# Shaping a minibinder for an Artemisia HTH OST-type domain protein

The target is an HTH OST-type domain-containing protein from Artemisia annua, possibly just one domain of it. The site is a largely helical surface, faced by a 78-residue minibinder. Every structure and binding outcome described here is computed, not measured.

Target sequence: MGHCSGPHHLEGTNFFISPPYVRTFKLLWSTRNMTNTNYVVYQGLQQVLGTYCFGLSVCRLPLLERSYLLEFRRPLDYKSLGVSNIEDLVVKMGNMVLWCEKRESKEKSVMSAIMVECRRKIFLKHEVKKLLNRHRGEIVFNSFEDLYEDEFQEKLDYDYYGLTNLKHLCEILKDILVVGVANPSGEKVIKGVNLRKRKRDEELE

Starting binder: NRESREERRNPKAQQLFKKLWSLVMAAANNPDDIDKEEFREEIKKAVKEFIEFAKKNGNENAEDIAEVLADLLKELMS

Modelled complex:
């Protein structure tokens, strides 16, 4: 076993824990599972995390604590929340965040799970566009996963993207693809839509 | 810091993103509000406004983020 699967990663400056299935983002973030005592604070921390994740990948814990104070004009009351510090509070947030640690400094940072989902979907969309373009805009449905693996040197990991299968992937990427049938075989295919148009590639108007 | 500091110091960009993010959080926490016409219109307005701002400033990363957030909101509203 060459790789550690825990919160520490031997490569790069940060690491990620797989988030729970993000397709149920509404259910994951539901207030049904929170006590009234913690609800307001967790929502406030999520608001701050979203704002600081824009343009930045991670939020350092001291910055999160200070940003909460600046946003809400009051400090976090750790005693009333049943914790001792910001780190313990973020641990209680559970799957609302993903943890990162810089290897050299051991500085801990967090990201909003929703923002991680966003970035993963953006990355997935770009990979699928690339694959479709390589195959003239059409891929046999049952061949997609093998072609993906050939192109990117790794299996398509649906769980990483909060997906269940290829059908689910096609449902969420409806803006760049459609599932149809090939002429004349009648075979189920994935067809690209608007693949060549990118916001950057639009000509002068 | 570089472009990240400039983006955080741009009060219009931060204001627009904060507004959009607040609506994402509201949709996640108040499922009954998602069906209200005024809430749906507010989301559409916030998404459009942020995307237009991102396009005007050539910020392709912000455009991609806004489009994915809009798609997540549409999934919640369906």
């Amino acid at each position: 076993m060459g790789h550690c699967s825990g919160p520490h990663h031997l490569e790069g400056t940060n690491f990620f824990i797989s988030p729970p299935y993000v397709r149920t983002f509404k259910l994951l973030w539901s207030t049904r599972n929170m006590t009234n005592t913690n609800y307001v604070v967790y929502q406030g921390l999520q608001q701050v995390l979203g704002t600081y994740c824009f343009g930045l990948s991670v939020c350092r814990l001291p910055l999160l604590e200070r940003s909460y104070l600046l946003e809400f004009r009051r400090p976090l009351d750790y005693k009333s929340l049943g914790v001792s510090n910001i780190e313990d509070l973020v641990v209680k947030m559970g799957n609302m965040v993903l943890w990162c640690e810089k290897r050299e400094s051991k500085e801990k940072s967090v990201m909003s799970a929703i923002m991680v989902e966003c970035r993963r979907k953006i990355f997935l969309k770009h990979e699928v566009k690339k694959l479709l373009n390589r195959h003239r805009g059409e891929i046999v449905f049952n061949s997609f996963e093998d072609l993906y693996e050939d192109e990117f040197q790794e299996k398509l990991d649906y769980d990483y993207y909060g997906l269940t299968n290829l059908k689910h992937l096609c449902e969420i990427l409806k803006d760049i693809l459609v599932v149809g049938v090939a002429n004349p075989s009648g075979e189920k295919v994935i067809k690209g839509v608007n693949l060549r148009k990118r916001k950057r590639d639009e000509e002068l108007e | 810091n570089r472009e990240s500091r400039e983006e955080r110091r741009n009060p219009k960009a931060q204001q627009l993103f904060k507004k959009l993010w607040s609506l994402v959080m509201a949709a996640a926490n108040n499922p009954d509000d998602i069906d209200k016409e005024e809430f749906r219109e507010e989301i559409k307005k916030a998404v459009k406004e942020f995307i237009e701002f991102a396009k005007k400033n050539g910020n392709e990363n912000a455009e991609d983020i806004a489009e994915v957030l809009a798609d997540l909101l549409k999934e919640l509203m369906s």

Each candidate is built on and compared with the working design, the best binder so far. Changes are always in the binder.

## The binder's first and second helices

What does Lys18Leu do, given that Lys18 forms a salt bridge with the target's Glu71?

Result: The candidate is predicted to bind worse, and no reliable pose emerges. Leucine cannot pair with a carboxylate, so the lost charge is the likely cause. Lys18 stays.

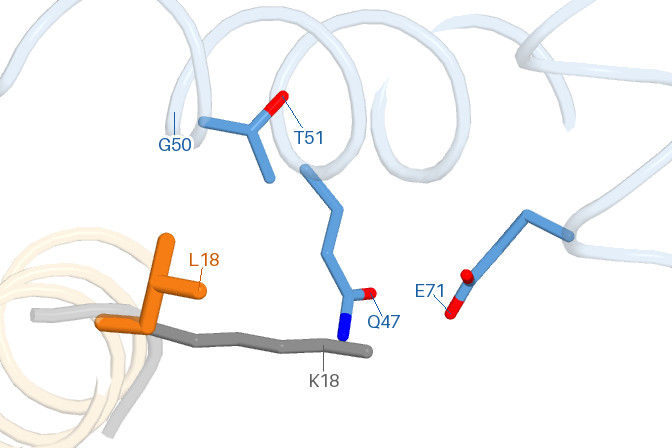
Lys18Leu near target Thr51 and Glu71, with the old side chain gray, the new one orange and target residues blue. Throughout, dashed lines are the polar contacts of just the one model drawn; some don't hold up in repeat predictions, and the text doesn't count them.

How does Ser4Phe fare, where the first helix's serine only grazes target Leu56?

Result: It is predicted to be neutral and is not kept. The pose shifts and binder Asn29 meets target Gln43, but the phenylalanine finds no lasting partner, which may be why its bulk adds nothing.

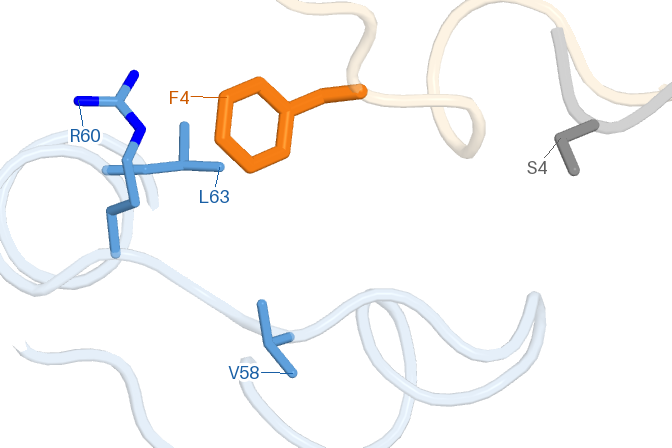
Ser4Phe near target Val58, Arg60 and Leu63, with the old binder laid onto the new pose.

What about Ser22Lys/Met25Gln? In the second helix, Ser22 brushes target Gln47 and Met25 rests against target Gln46.

Result: The pair scores below the working design, with no dependable pose, and is dropped. A polar amide may pack less well than methionine, or the lysine may crowd its neighbors; their effects cannot be separated.

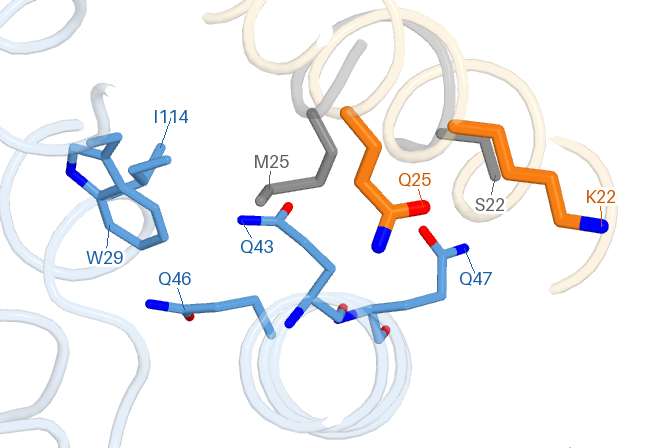
Ser22Lys/Met25Gln laid onto the earlier pose, near target Gln43, Gln46 and Gln47.

What follows from Trp21Gly? The tryptophan hydrogen-bonds to the backbone of target Gln46 and lies against Gln47, Gly50, Ser112, Ile114 and Met115.

Result: The change is predicted to be deleterious, and the binder cannot be placed with confidence. Glycine probably leaves a cavity where the ring both packed and donated a hydrogen bond, and it also tends to loosen helices. Trp21 stays.

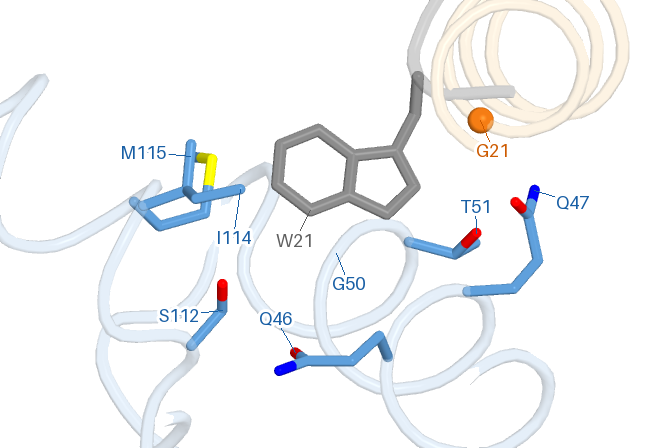
Trp21Gly laid onto the earlier pose, near target Gln46, Gly50, Ile114 and Met115.

How does Ala26Gln/Asn29Phe compare? Further along this helix, Ala26 has no steady partner, and Asn29 lightly touches target Thr31, Tyr39 and Gln43.

Result: This candidate is predicted to bind far better and becomes the working design. Phe29 settles against target Tyr39, Tyr42, Gln43, Gln46 and Met96, while Gln26 only skims Gln43. Elsewhere, binder Asn30 and Asn61 gain hydrogen bonds to target Gln43 and Arg119 respectively, and binder Glu67 pairs with Arg198. An aromatic ring among tyrosines and methionine is a plausible source of the gain, though neither change is tested alone.

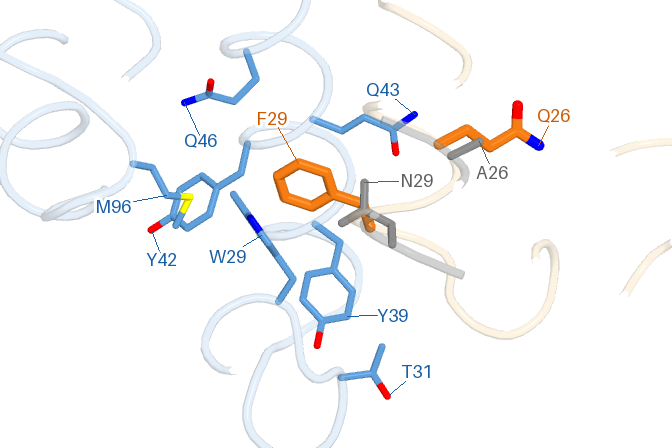
Ala26Gln/Asn29Phe near target Tyr39, Tyr42, Gln43 and Met96.

What happens with Phe17Lys/Ala28Ser, when Phe17 covers target Gly50, Thr51, Phe54 and Met115, and Ala28 just reaches target Trp29?

Result: The candidate is far inferior by the score, lacks a reliable pose and is discarded. Putting a charge on this mostly nonpolar patch is the likelier cause, although the serine may contribute.

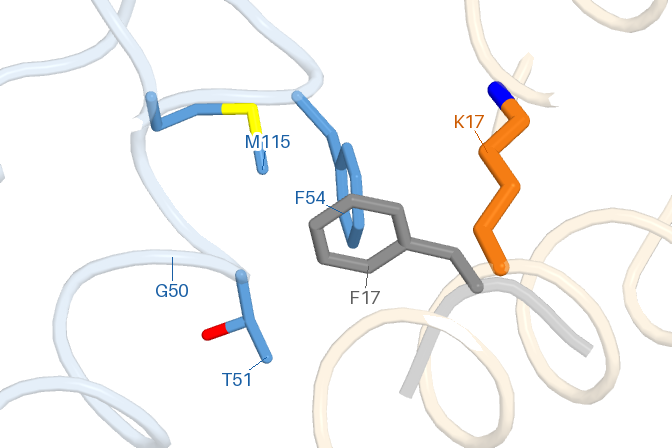
Phe17Lys near target Gly50, Thr51, Phe54 and Met115.

## Contacts across the second and fourth helices

What is the effect of Met25Val/Glu60Gln? Met25 now lies against target Gln46 and Gln47. Glu60, in the fourth helix, touches target Arg198 and forms a salt bridge with Arg200, but sits near the like-charged Asp201.

Result: The pair is predicted to bind worse and is not kept. Val25 contacts target Gln43 and Gln46, while Gln60 has no stable partner. Binder Gln14, Phe17 and Asn61 lose their respective contacts with target Phe54, Thr51 and Arg119. Either the shorter side chain or the missing charge could be responsible.

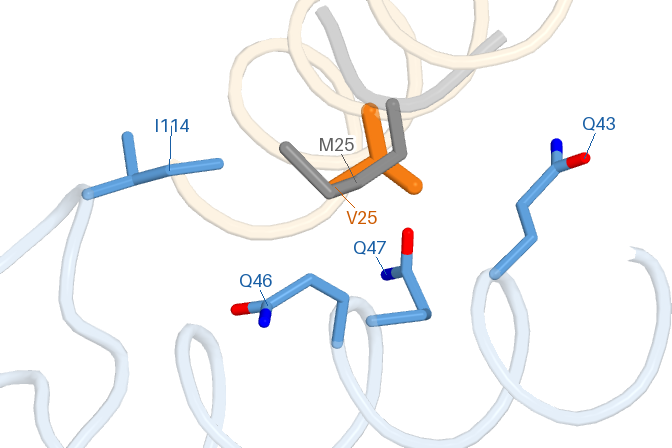
Met25Val, from the paired change, near target Gln43, Gln46 and Gln47.

And Met25Val alone, replacing the methionine that meets target Gln46 and Gln47?

Result: It also scores below the working design, so Met25 stays. Valine again contacts Gln43 and Gln46, and the Phe17–Thr51 and Asn61–Arg119 links between binder and target again disappear. Binder Glu60 gains a salt bridge to target Arg198 but stops packing against Arg200. Valine is enough to cause a loss, perhaps because it is short, branched and less suited to a helix.

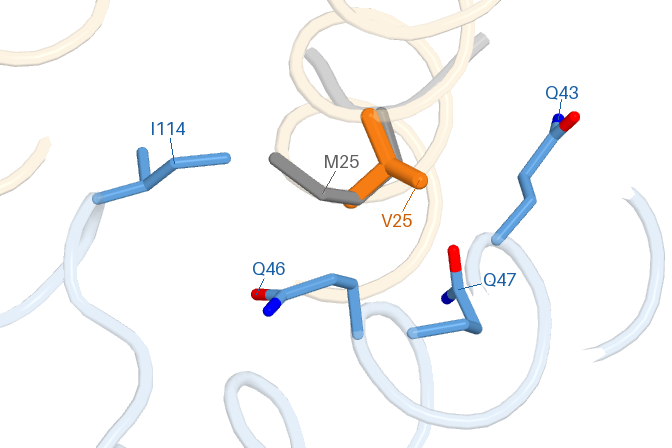
Met25Val alone, near target Gln43, Gln46 and Gln47.

Where does Gln14Phe/Leu72Tyr lead, with Gln14 resting on target Phe54 and Leu72 on target Phe25?

Result: The pair scores level with the working design and is set aside. Phe14 keeps Phe54 and adds target Thr51, while Tyr72 still meets Phe25. The rings may largely duplicate existing packing, or their effects may cancel.

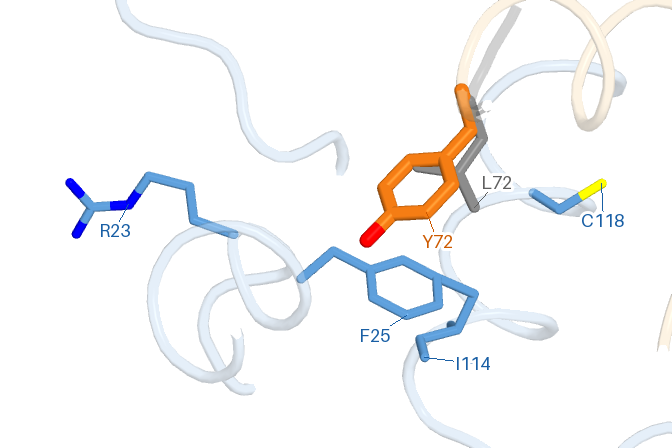
Leu72Tyr near target Arg23, Phe25, Ile114 and Cys118.

## The binder's fourth helix

How does Asn61Leu perform, given the asparagine's hydrogen bond to target Arg119?

Result: It is predicted to bind far worse, with no trustworthy pose. Leucine is similar in size but cannot accept a hydrogen bond, suggesting that the arginine needs a polar partner. The change is dropped.

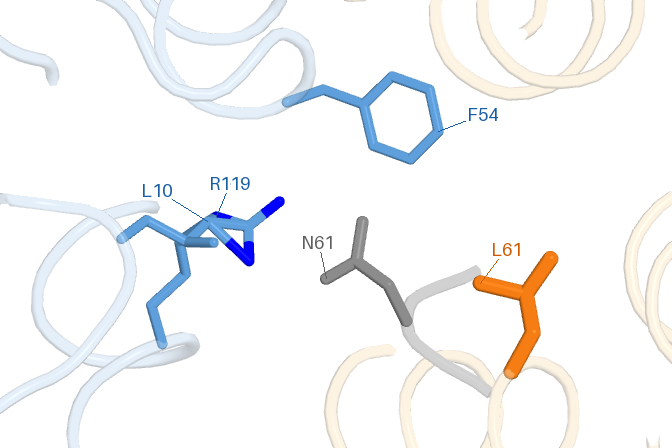
Asn61Leu laid onto the earlier pose, near target Leu10, Phe54 and Arg119.

What does Val68Lys do where valine sits against target Cys118 and Ile122?

Result: The candidate is inferior by the score, and Val68 stays. Lysine touches the same residues, but binder Glu60 loses its packing against target Arg198 and Arg200. A positive charge probably fits poorly on a nonpolar spot surrounded by basic target residues.

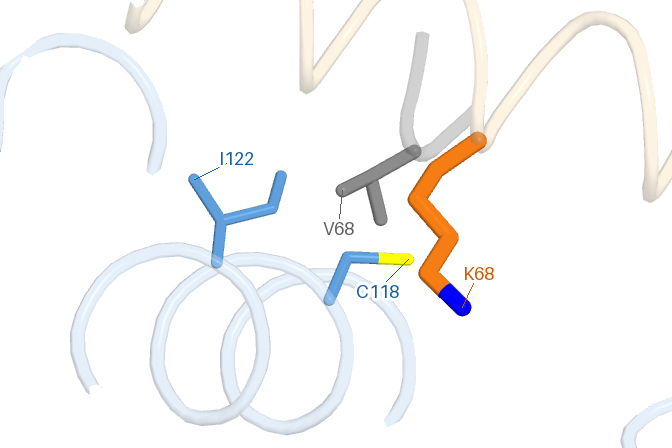
Val68Lys near target Cys118 and Ile122.

Does Glu75Asp matter, when Glu75 makes a backbone hydrogen bond with target Lys26?

Result: It is predicted to be neutral and is not adopted. Asp75 holds no steady contact, and binder Glu60 again stops packing against target Arg198 and Arg200. These contacts therefore seem dispensable, and their loss is unlikely to explain the Val68Lys result.

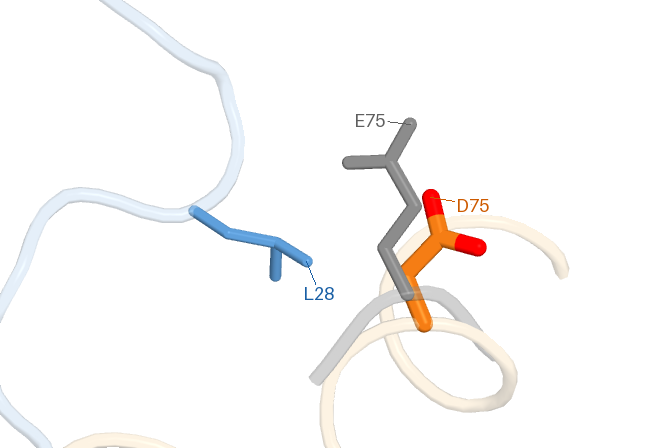
Glu75Asp near target Leu28.

What comes of Asn61Asp, at the residue that hydrogen-bonds to target Arg119?

Result: The change is predicted to be beneficial and enters the working design. The hydrogen bond becomes a salt bridge. Aspartate keeps asparagine's shape while adding a complementary charge, which would explain the order at this position: aspartate, then asparagine, then leucine.

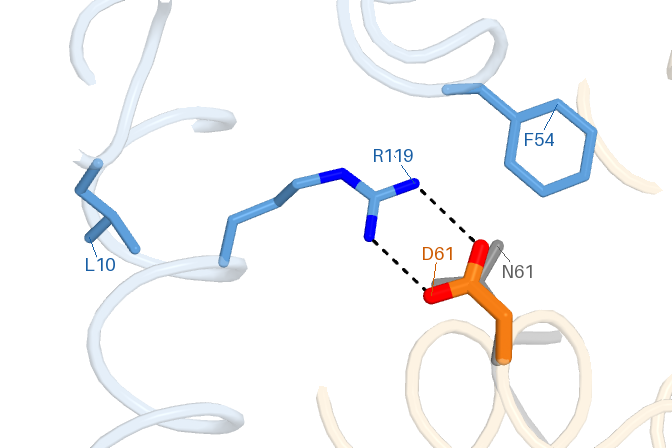
Asn61Asp near target Leu10, Phe54 and Arg119.

## The flanks of the binding face

How does Gln14Met/Pro31His fare? At opposite ends of the second helix, Gln14 leans on target Phe54 and Pro31 grazes target Trp29.

Result: The pair scores above the working design and replaces it. Met14 contacts target Thr51 and Phe54, His31 has no lasting partner, and binder Met25 gains target Gln43. Flexible methionine may suit this patch, but Phe14 reached the same residues in a neutral candidate. Contacts alone do not explain the gain, and removing the proline may matter too.

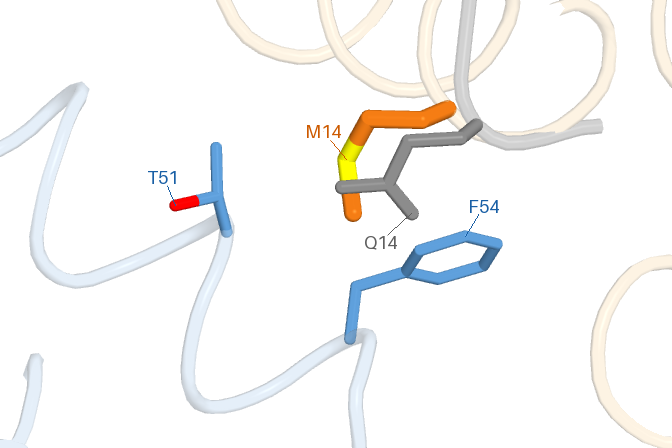
Gln14Met near target Thr51 and Phe54.

What about Phe29His/Glu67Thr, where Phe29 nestles against target Tyr39, Tyr42, Gln43 and Met96, and Glu67 forms a salt bridge with target Arg198?

Result: The candidate is predicted to bind worse and is not kept. The pose shifts, leaving His29 against target Met34 and Tyr39, and Thr67 just brushing Asp175. Binder Glu60 and Asp64 gain salt bridges to target Lys129 and Lys125 respectively. However, binder Trp21 loses its hydrogen bond to the target's Gln47 backbone, and Val68 leaves target Ile122. The more polar ring, the lost charge or both may unseat the binder.

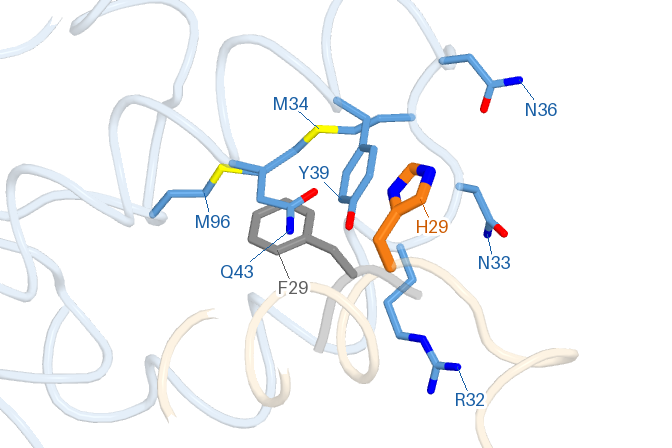
Phe29His near target Met34, Tyr39, Gln43 and Met96.

## What the target favors

The best design carries Gln14Met/Ala26Gln/Asn29Phe/Pro31His/Asn61Asp. It is predicted to bind far better than the starting binder, with a confidently modelled interface.

Final binder: NRESREERRNPKAMQLFKKLWSLVMQAAFNHDDIDKEEFREEIKKAVKEFIEFAKKNGNEDAEDIAEVLADLLKELMS

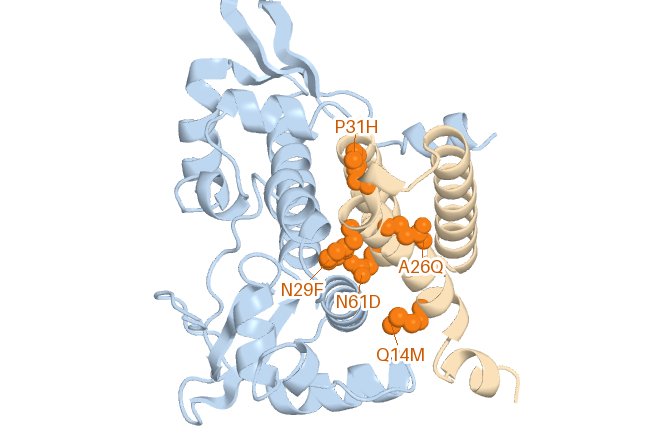
The final complex, with the target pale blue, the binder pale orange and side chains that differ from the start as orange spheres.

The predictions favor large nonpolar side chains along the binder's second helix. Trp21 packs between target Gly50, Ile114 and Met115 while hydrogen-bonding to backbone, and Met25 spans target Gln43, Gln46 and Gln47. With support only from paired changes, they also favor Phe17 and Met14 at target Phe54, and Phe29 beside target Tyr39, Tyr42 and Met96.

On the fourth helix, they favor nonpolar Val68 against target Cys118 and Ile122, and an acid at position 61 facing target Arg119. Binder Glu63, Asp64 and Glu67 also pair with target Arg198 in the final model, though none is tested alone. On the second helix, positive Lys18 complements target Glu71.

The predictions argue against shrinking binder Trp21 or Met25, putting leucine at the polar positions 18 and 61, and placing lysine at 68 or, probably, 17. Extra bulk at position 4 or a shorter acid at 75 brings no predicted benefit.